Client: The target is the sulfur carrier protein ThiS from Natrialbaceae: MEITVYGPLRAATGSKTVGLEFAGDTVADAIDAFADAYPRAEQYLYDDRGAIRASVRVTVDGERAELEAPISDDASLALMPAVQGGSREGERTGERACERSARSRV

The starting design is a 65-residue minibinder: SIDNMSEEEIDRKWARLLGMLSDEQFAKFQKIYREQAPDASDREDLKVLVKFLRNEGLISADEED

This is the structural model for those sequences.
């Protein structure tokens, strides 16, 4: 399987494309195998719970795919993170939402 | 400019700009990206993405970041 990577994932691999062998059946399995091979990519692929981030965009043979989609060993995968929401630091999760209660100490 | 950005800013720009592409546009860019020299720098390839977005009309000609 060939995996094409962009941005911070490319920094983790050191190459635009990498070959990967895996025994899984789905896109998620391929991502897990990739992270095992390139541990520095984990921070861009998984959230604090260890689940694959919703912001990760994946294509299989050039078409958008879901994590549960089946793939073959000879597929061409592309992995890229996407920025959530156009926030300044991507603190979409806690920044705006906890503004109302931002003074928990008050 | 891209040449003056930190590595963190470069990575964030990649994610933001790639997120602007439709699935069809991404497929076109992926072909161009893979045609670049294998040793082309990350910054050089990011400039290619910016140019692609301009050609697709997704960003203005004077928008550079």
């Amino acid at each position: 399987m060939e995996i094409t990577v962009y941005g911070p994932l490319r920094a983790a691999t050191g190459s635009k494309t990498v070959g990967l062998e895996f025994a899984g059946d789905t896109v998620a399995d391929a991502i897990d195998a990739f992270a095992d091979a390139y541990p520095r990519a984990e921070q861009y692929l998984y959230d604090d719970r260890g689940a694959i981030r919703a912001s990760v965009r994946v294509t299989v043979d050039g078409e958008r795919a879901e994590l549960e989609a089946p793939i073959s060993d000879d597929a061409s995968l592309a992995l890229m993170p996407a920025v959530q929401g156009g926030s300044r630091e991507g603190e979409r999760t806690g920044e705006r939402a906890c503004e109302r209660s931002a003074r928990s100490r008050v | 400019s891209i040449d003056n950005m930190s590595e963190e800013e470069i990575d964030r720009k990649w994610a933001r700009l790639l997120g602007m592409l439709s699935d069809e546009q991404f497929a076109k860019f992926q072909k161009i990206y893979r045609e670049q020299a294998p040793d082309a720098s990350d910054r050089e390839d990011l400039k290619v993405l910016v140019k692609f977005l301009r050609n697709e009309g997704l960003i203005s000609a004077d928008e550079e970041d």

How does it sit?

Consultant: All structures and binding effects here are computed, not measured. The binder's first two helices gather Trp14, Leu18, Phe26, Phe29 and Tyr33 around target Tyr6. On its third helix, Asp42 and Asp45 form salt bridges with target Arg10.

Client: The first round makes the binder substitutions p.Gly19Arg + p.Pro38Glu + p.Asp39Glu. Gly19 grazes target Arg57; in the loop, Pro38 grazes target Arg10 and Lys16, while Asp39 has no lasting contact. What is your verdict?

Consultant: Favourable; predicted binding goes up, making this the running best. Arg19 rests against target Val83 and Glu38 hydrogen-bonds to target Ser15. Either added contact could contribute.

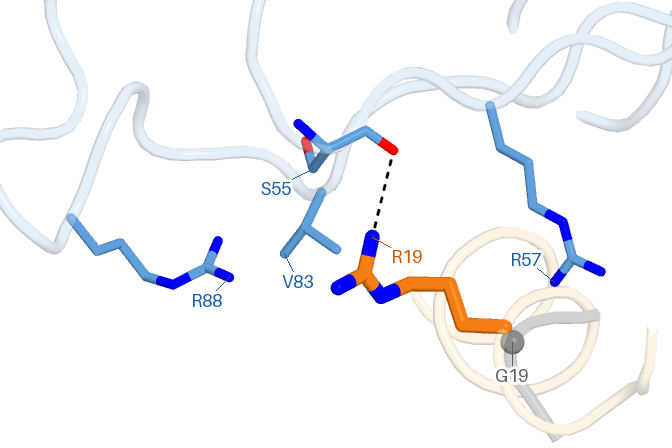
Binder p.Gly19Arg near target Arg57 and Val83, with the old side chain gray, the new one orange and target residues blue. Throughout, dashed lines are the polar contacts of just the one model drawn; the text goes by what most predictions agree on, which may be fewer bonds.

Client: Does p.Phe26Gln + p.Gln30Leu + p.Ser41Gln impair binding? Phe26 covers target Tyr6, Thr59, Ala78 and Met80, Gln30 skims that patch, and Ser41 brushes target Arg10.

Consultant: Yes, predicted binding is severely impaired. No reliable pose emerges, though trading a well-packed ring for a polar amide is a plausible cause.

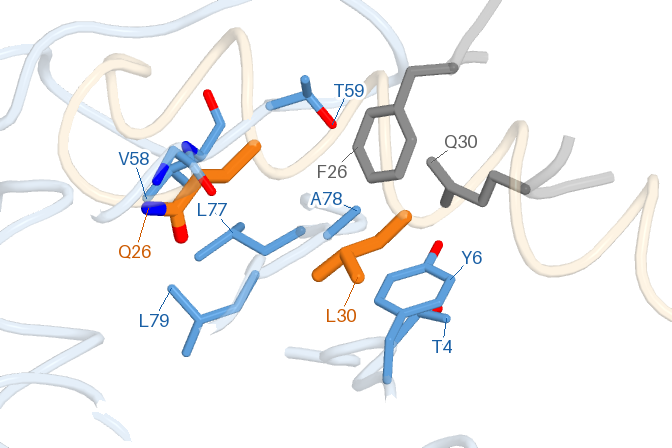
Binder p.Phe26Gln + p.Gln30Leu, overlaid on the earlier pose, near target Tyr6, Thr59 and Ala78.

Client: Does p.Leu21Val sacrifice binding strength? This loop residue's backbone hydrogen-bonds to target Arg57.

Consultant: Yes, predicted strength falls. The bond survives, so the contacts don't explain the loss.

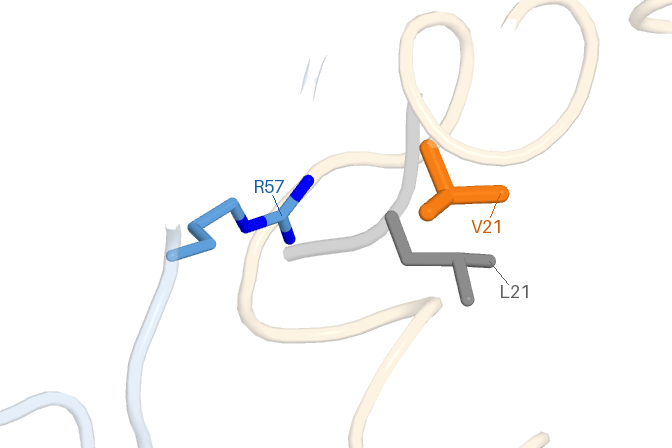
Binder p.Leu21Val beside target Arg57.

Client: How would you judge p.Arg19Tyr + p.Asp23Arg + p.Ala40Tyr? Arg19 touches target Val83, Asp23 pairs with target Arg57, and Ala40's backbone bonds to target Arg10.

Consultant: Unfavourable; modelled binding goes down. Tyr19 adds hydrogen bonds to the target backbone at Ser55 and Pro81, and Tyr40 keeps the backbone bond. But Arg23 loses the salt bridge and puts positive charge near target Arg64, which may outweigh those gains.

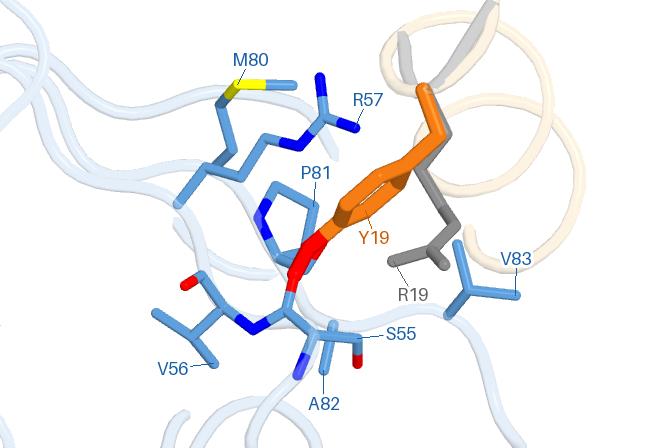
Binder p.Arg19Tyr near target Ser55, Arg57, Pro81 and Val83, with the old binder overlaid on the new pose.

Client: Is binding impaired by p.Glu8Gln + p.Asp11Phe + p.Asp45Arg? Glu8 grazes target Gln84, Asp11 touches target Pro8, and Asp45 pairs with target Arg10 and Lys16.

Consultant: Yes, predicted binding falls steeply, with no dependable pose. Reversing a charge beside two basic target residues probably hurts, as might Phe11's bulk.

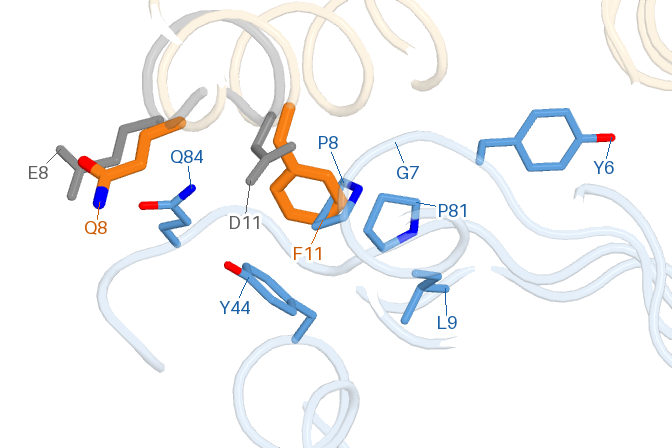
Binder p.Glu8Gln + p.Asp11Phe, overlaid on the earlier pose, near target Pro8, Tyr44 and Gln84.

Client: Does p.Leu18Val + p.Asp42Arg + p.Asp62Gly cost strength? Leu18 lies against target Tyr6 and Met80, Asp42 pairs with target Arg10, and Asp62 has no stable target partner.

Consultant: No, predicted strength improves, and this becomes the running best. The pose shifts: Val18 meets target Met80 and Ala82, Arg42 lies on target Gly7 and Pro8, and binder Asp11 gains a hydrogen bond to target Tyr44. The new fit may repay the lost salt bridges to target Arg10 and Glu2, but no single substitution can take credit.

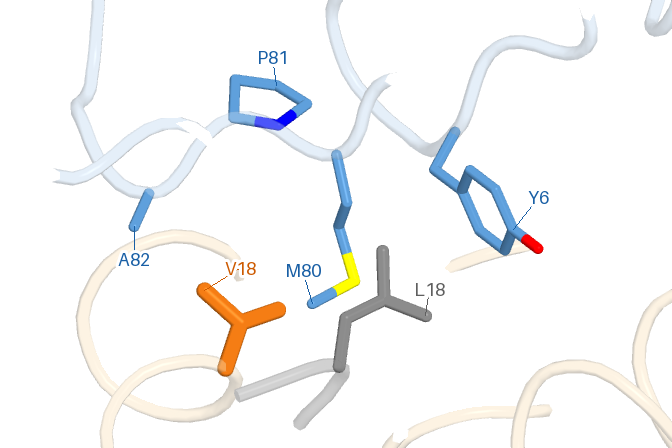
Binder p.Leu18Val near target Tyr6, Met80 and Ala82.

Client: What is your verdict on p.Glu35Gln? Glu35, on the second helix, only brushes target Lys16.

Consultant: Unfavourable; predicted binding drops sharply. Gln35 holds no lasting contact, and hydrogen bonds from binder Asp11 to target Tyr44 and binder Trp14 to the backbone of target Pro81 disappear. Removing the charge may disturb the fit indirectly.

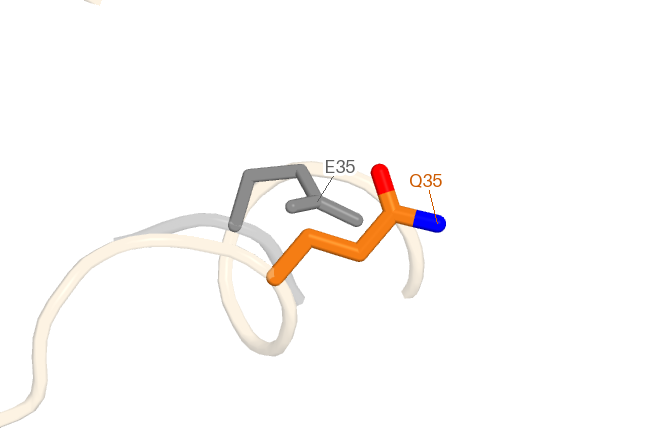
Binder p.Glu35Gln, with no target residue near enough to show.

Client: Does p.Phe26Met + p.Gln30Met + p.Glu35Gln impair binding? Phe26 now covers target Tyr6, Arg57, Thr59 and Met80, Gln30 hydrogen-bonds to target Thr59, and Glu35 brushes target Lys16.

Consultant: Yes, modelled binding suffers greatly. Met26 keeps only target Arg57 and Met80, Met30 swaps its hydrogen bond for packing, and Gln35 has no steady partner. Since p.Glu35Gln hurts alone, the methionines' share is unclear.

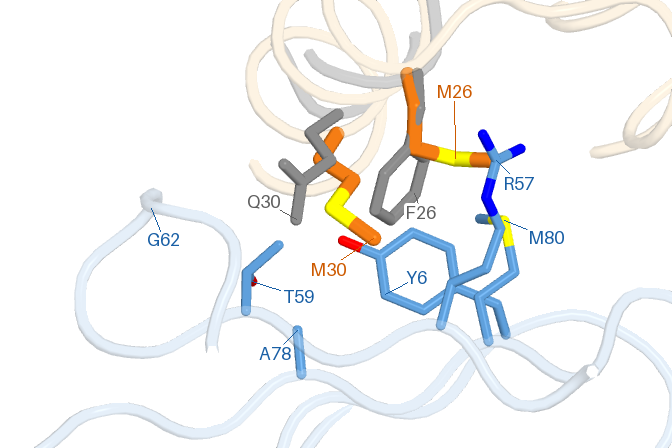
Binder p.Phe26Met + p.Gln30Met near target Tyr6, Thr59 and Met80.

Client: Does p.Asp11Asn + p.Arg42Asn + p.Ala61Pro sacrifice strength? Asp11 bonds to target Tyr44, Arg42 covers target Gly7 and Pro8, and Ala61 makes no lasting contact.

Consultant: Yes, much predicted strength is lost. Asn11 lets go of target Tyr44, Asn42 keeps only target Gly7, and Pro61 stays unengaged. A weaker hydrogen-bond acceptor at 11 and shorter reach at 42 may both matter.

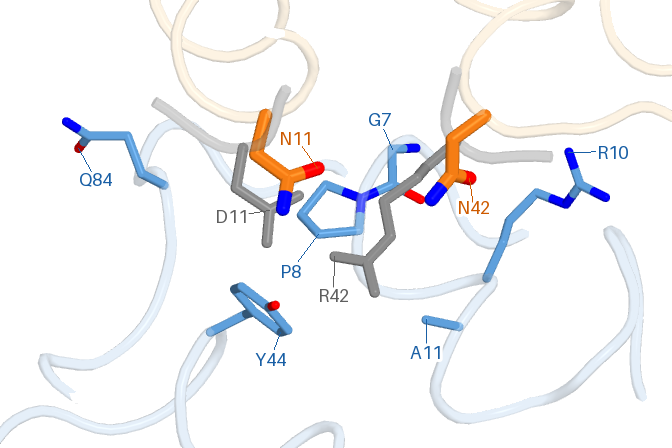
Binder p.Asp11Asn + p.Arg42Asn near target Gly7, Pro8 and Tyr44.

Client: What verdict would you give p.Ala15Lys + p.Phe26Ile + p.Ala37Lys? Ala15 touches target Ala82 and Val83, Phe26 covers the target Tyr6 patch, and Ala37's backbone bonds to target Arg10.

Consultant: Strongly unfavourable for predicted binding. Lys15 adds contacts, but Ile26 loses target Tyr6 and Thr59, and Lys37 loses the backbone bond. The losses apparently dominate.

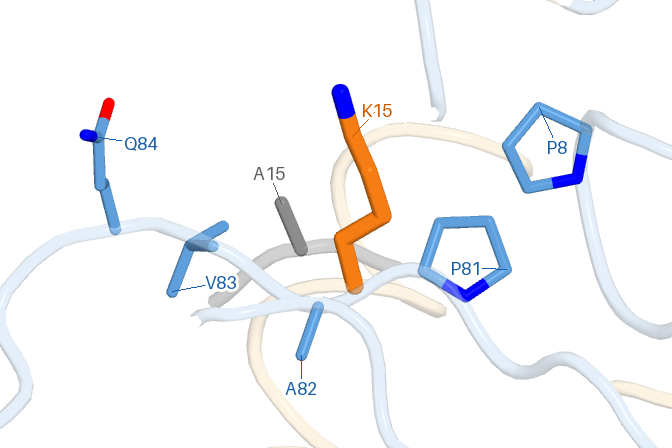
Binder p.Ala15Lys near target Pro8, Ala82 and Val83.

Client: Does p.Leu17Tyr impair binding? Leu17, on the first helix, has no stable target contact.

Consultant: No, predicted binding improves, giving a new running best. Tyr17 has no stable target contact either, so the interface offers no explanation.

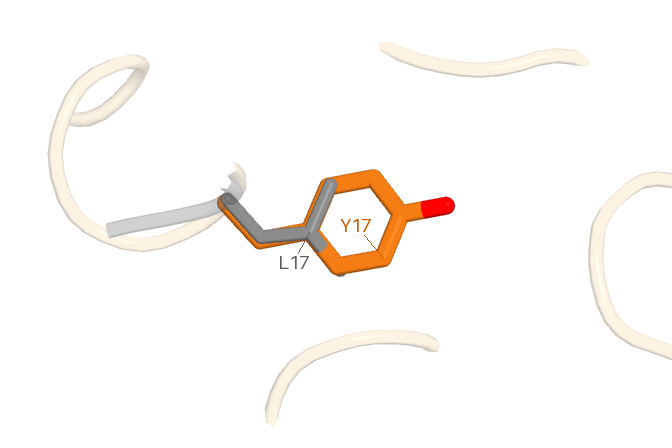
Binder p.Leu17Tyr, with no target residue close enough to draw.

Client: Does p.Phe26Met alone sacrifice strength? The ring still covers target Tyr6, Arg57, Thr59 and Met80.

Consultant: Yes, computed strength falls heavily. Met26 loses target Tyr6 and Thr59. This suggests that hydrophobicity is not enough, and that the patch suits a broad, flat ring.

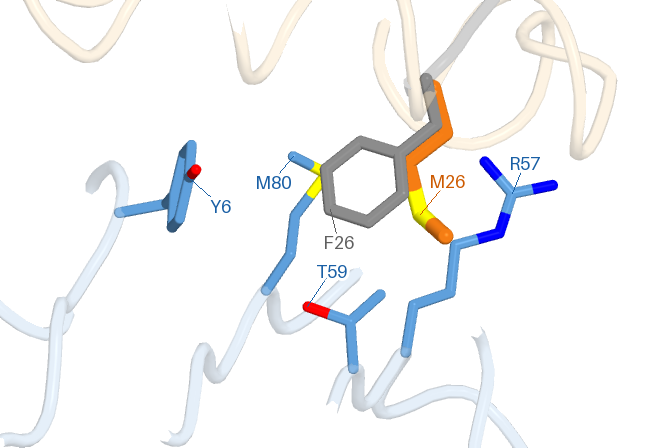
Binder p.Phe26Met near target Tyr6, Arg57, Thr59 and Met80.

Client: How do you rate p.Glu8Ala + p.Met20Leu + p.Arg34Glu? Only Arg34 holds a contact, through its backbone to target Lys16.

Consultant: Unfavourable; predicted binding goes far down. That bond persists, but binder Asp11 and Asp45 lose hydrogen bonds to target Tyr44 and Gly7, respectively. The charge reversal might act indirectly; the local contacts don't settle it.

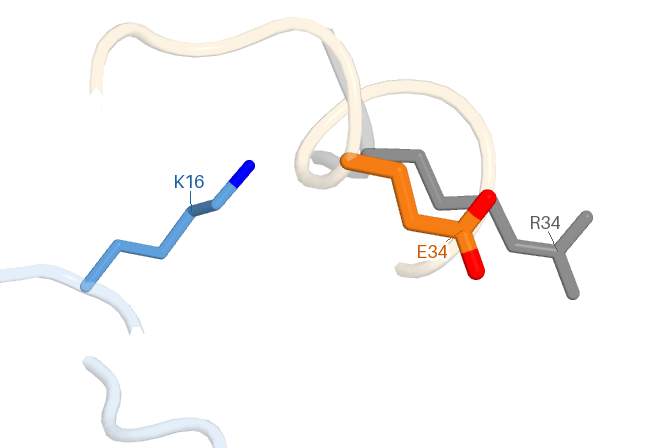
Binder p.Arg34Glu beside target Lys16.

Client: Does p.Arg12Tyr weaken binding? Arg12, on the first helix, rests against target Gln84.

Consultant: Yes, predicted binding is far weaker. Tyr12 makes no lasting contact, and binder Asp11 again loses its bond to target Tyr44. The flexible arginine may help seat this helix.

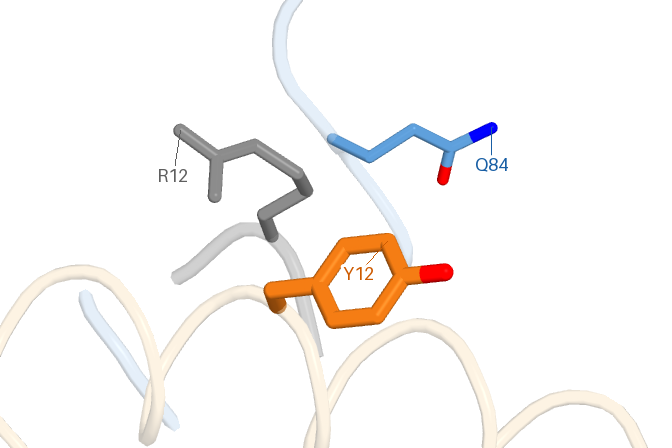
Binder p.Arg12Tyr beside target Gln84.

Client: Is strength sacrificed by p.Phe26Met + p.Gln30Met + p.Ala37Pro? Phe26 covers the target Tyr6 patch, Gln30 bonds to target Thr59, and Ala37's backbone bonds to target Arg10.

Consultant: Yes, the predicted loss is large, with no trustworthy pose. Since p.Phe26Met hurts alone, it may suffice, though proline could also distort the loop.

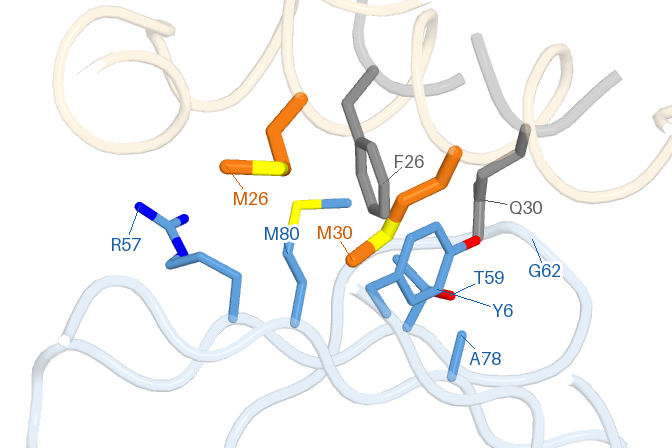
Binder p.Phe26Met + p.Gln30Met near target Tyr6, Arg57 and Thr59.

Client: What is your verdict on p.Leu21Arg + p.Phe29Tyr + p.Gln36Asp? The backbones of Leu21 and Gln36 bond to target Arg57 and Lys16, respectively, and Phe29 touches target Tyr6.

Consultant: Unfavourable; predicted binding plunges, and the pose is uncertain. Arg21 might repel target Arg57, or Tyr29 might bury an unpaired hydroxyl.

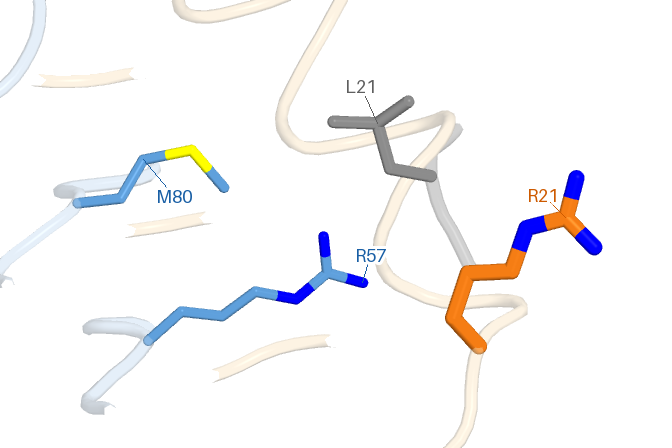
Binder p.Leu21Arg, overlaid on the earlier pose, near target Arg57 and Met80.

Client: Which design is best overall?

Consultant: The one carrying p.Leu17Tyr + p.Leu18Val + p.Gly19Arg + p.Pro38Glu + p.Asp39Glu + p.Asp42Arg + p.Asp62Gly. Its interface is confidently modelled, and it is predicted to bind far better than the start: SIDNMSEEEIDRKWARYVRMLSDEQFAKFQKIYREQAEEASRREDLKVLVKFLRNEGLISAGEED

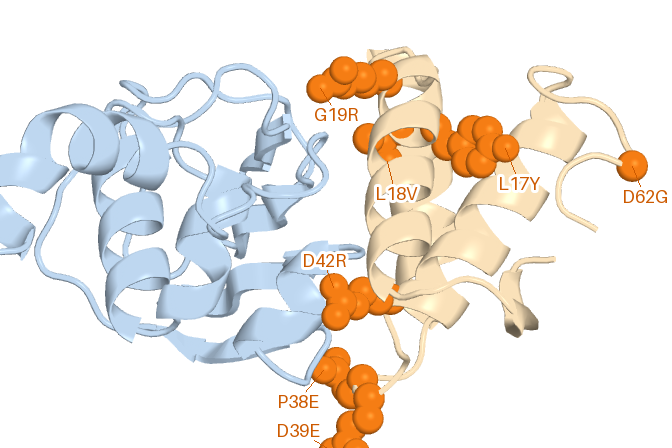
The final complex, with the target pale blue, the binder pale orange and side chains that differ from the start as orange spheres.

Client: What does this target want from a binder?

Consultant: The predictions favour aromatic rings at binder positions 14, 26, 29 and 33 around target Tyr6, with the clearest evidence for Phe26. Small hydrophobic residues at binder 15 and 18 fit beside target Ala82.

Around that core, they favour polar partners: binder Asp11 for target Tyr44, Asp23 for target Arg64, Gln30 for target Thr59, Glu38 for target Lys16 and Thr17, and Asp45 for target Arg10. They also favour keeping binder Arg12, Tyr17, Leu21 and Glu35, despite their sparse or absent contacts.

They disfavour replacing the Phe26 ring and, less certainly because those substitutions come in groups, putting positive charge at binder 23 or 45, where it faces the target's own basic residues.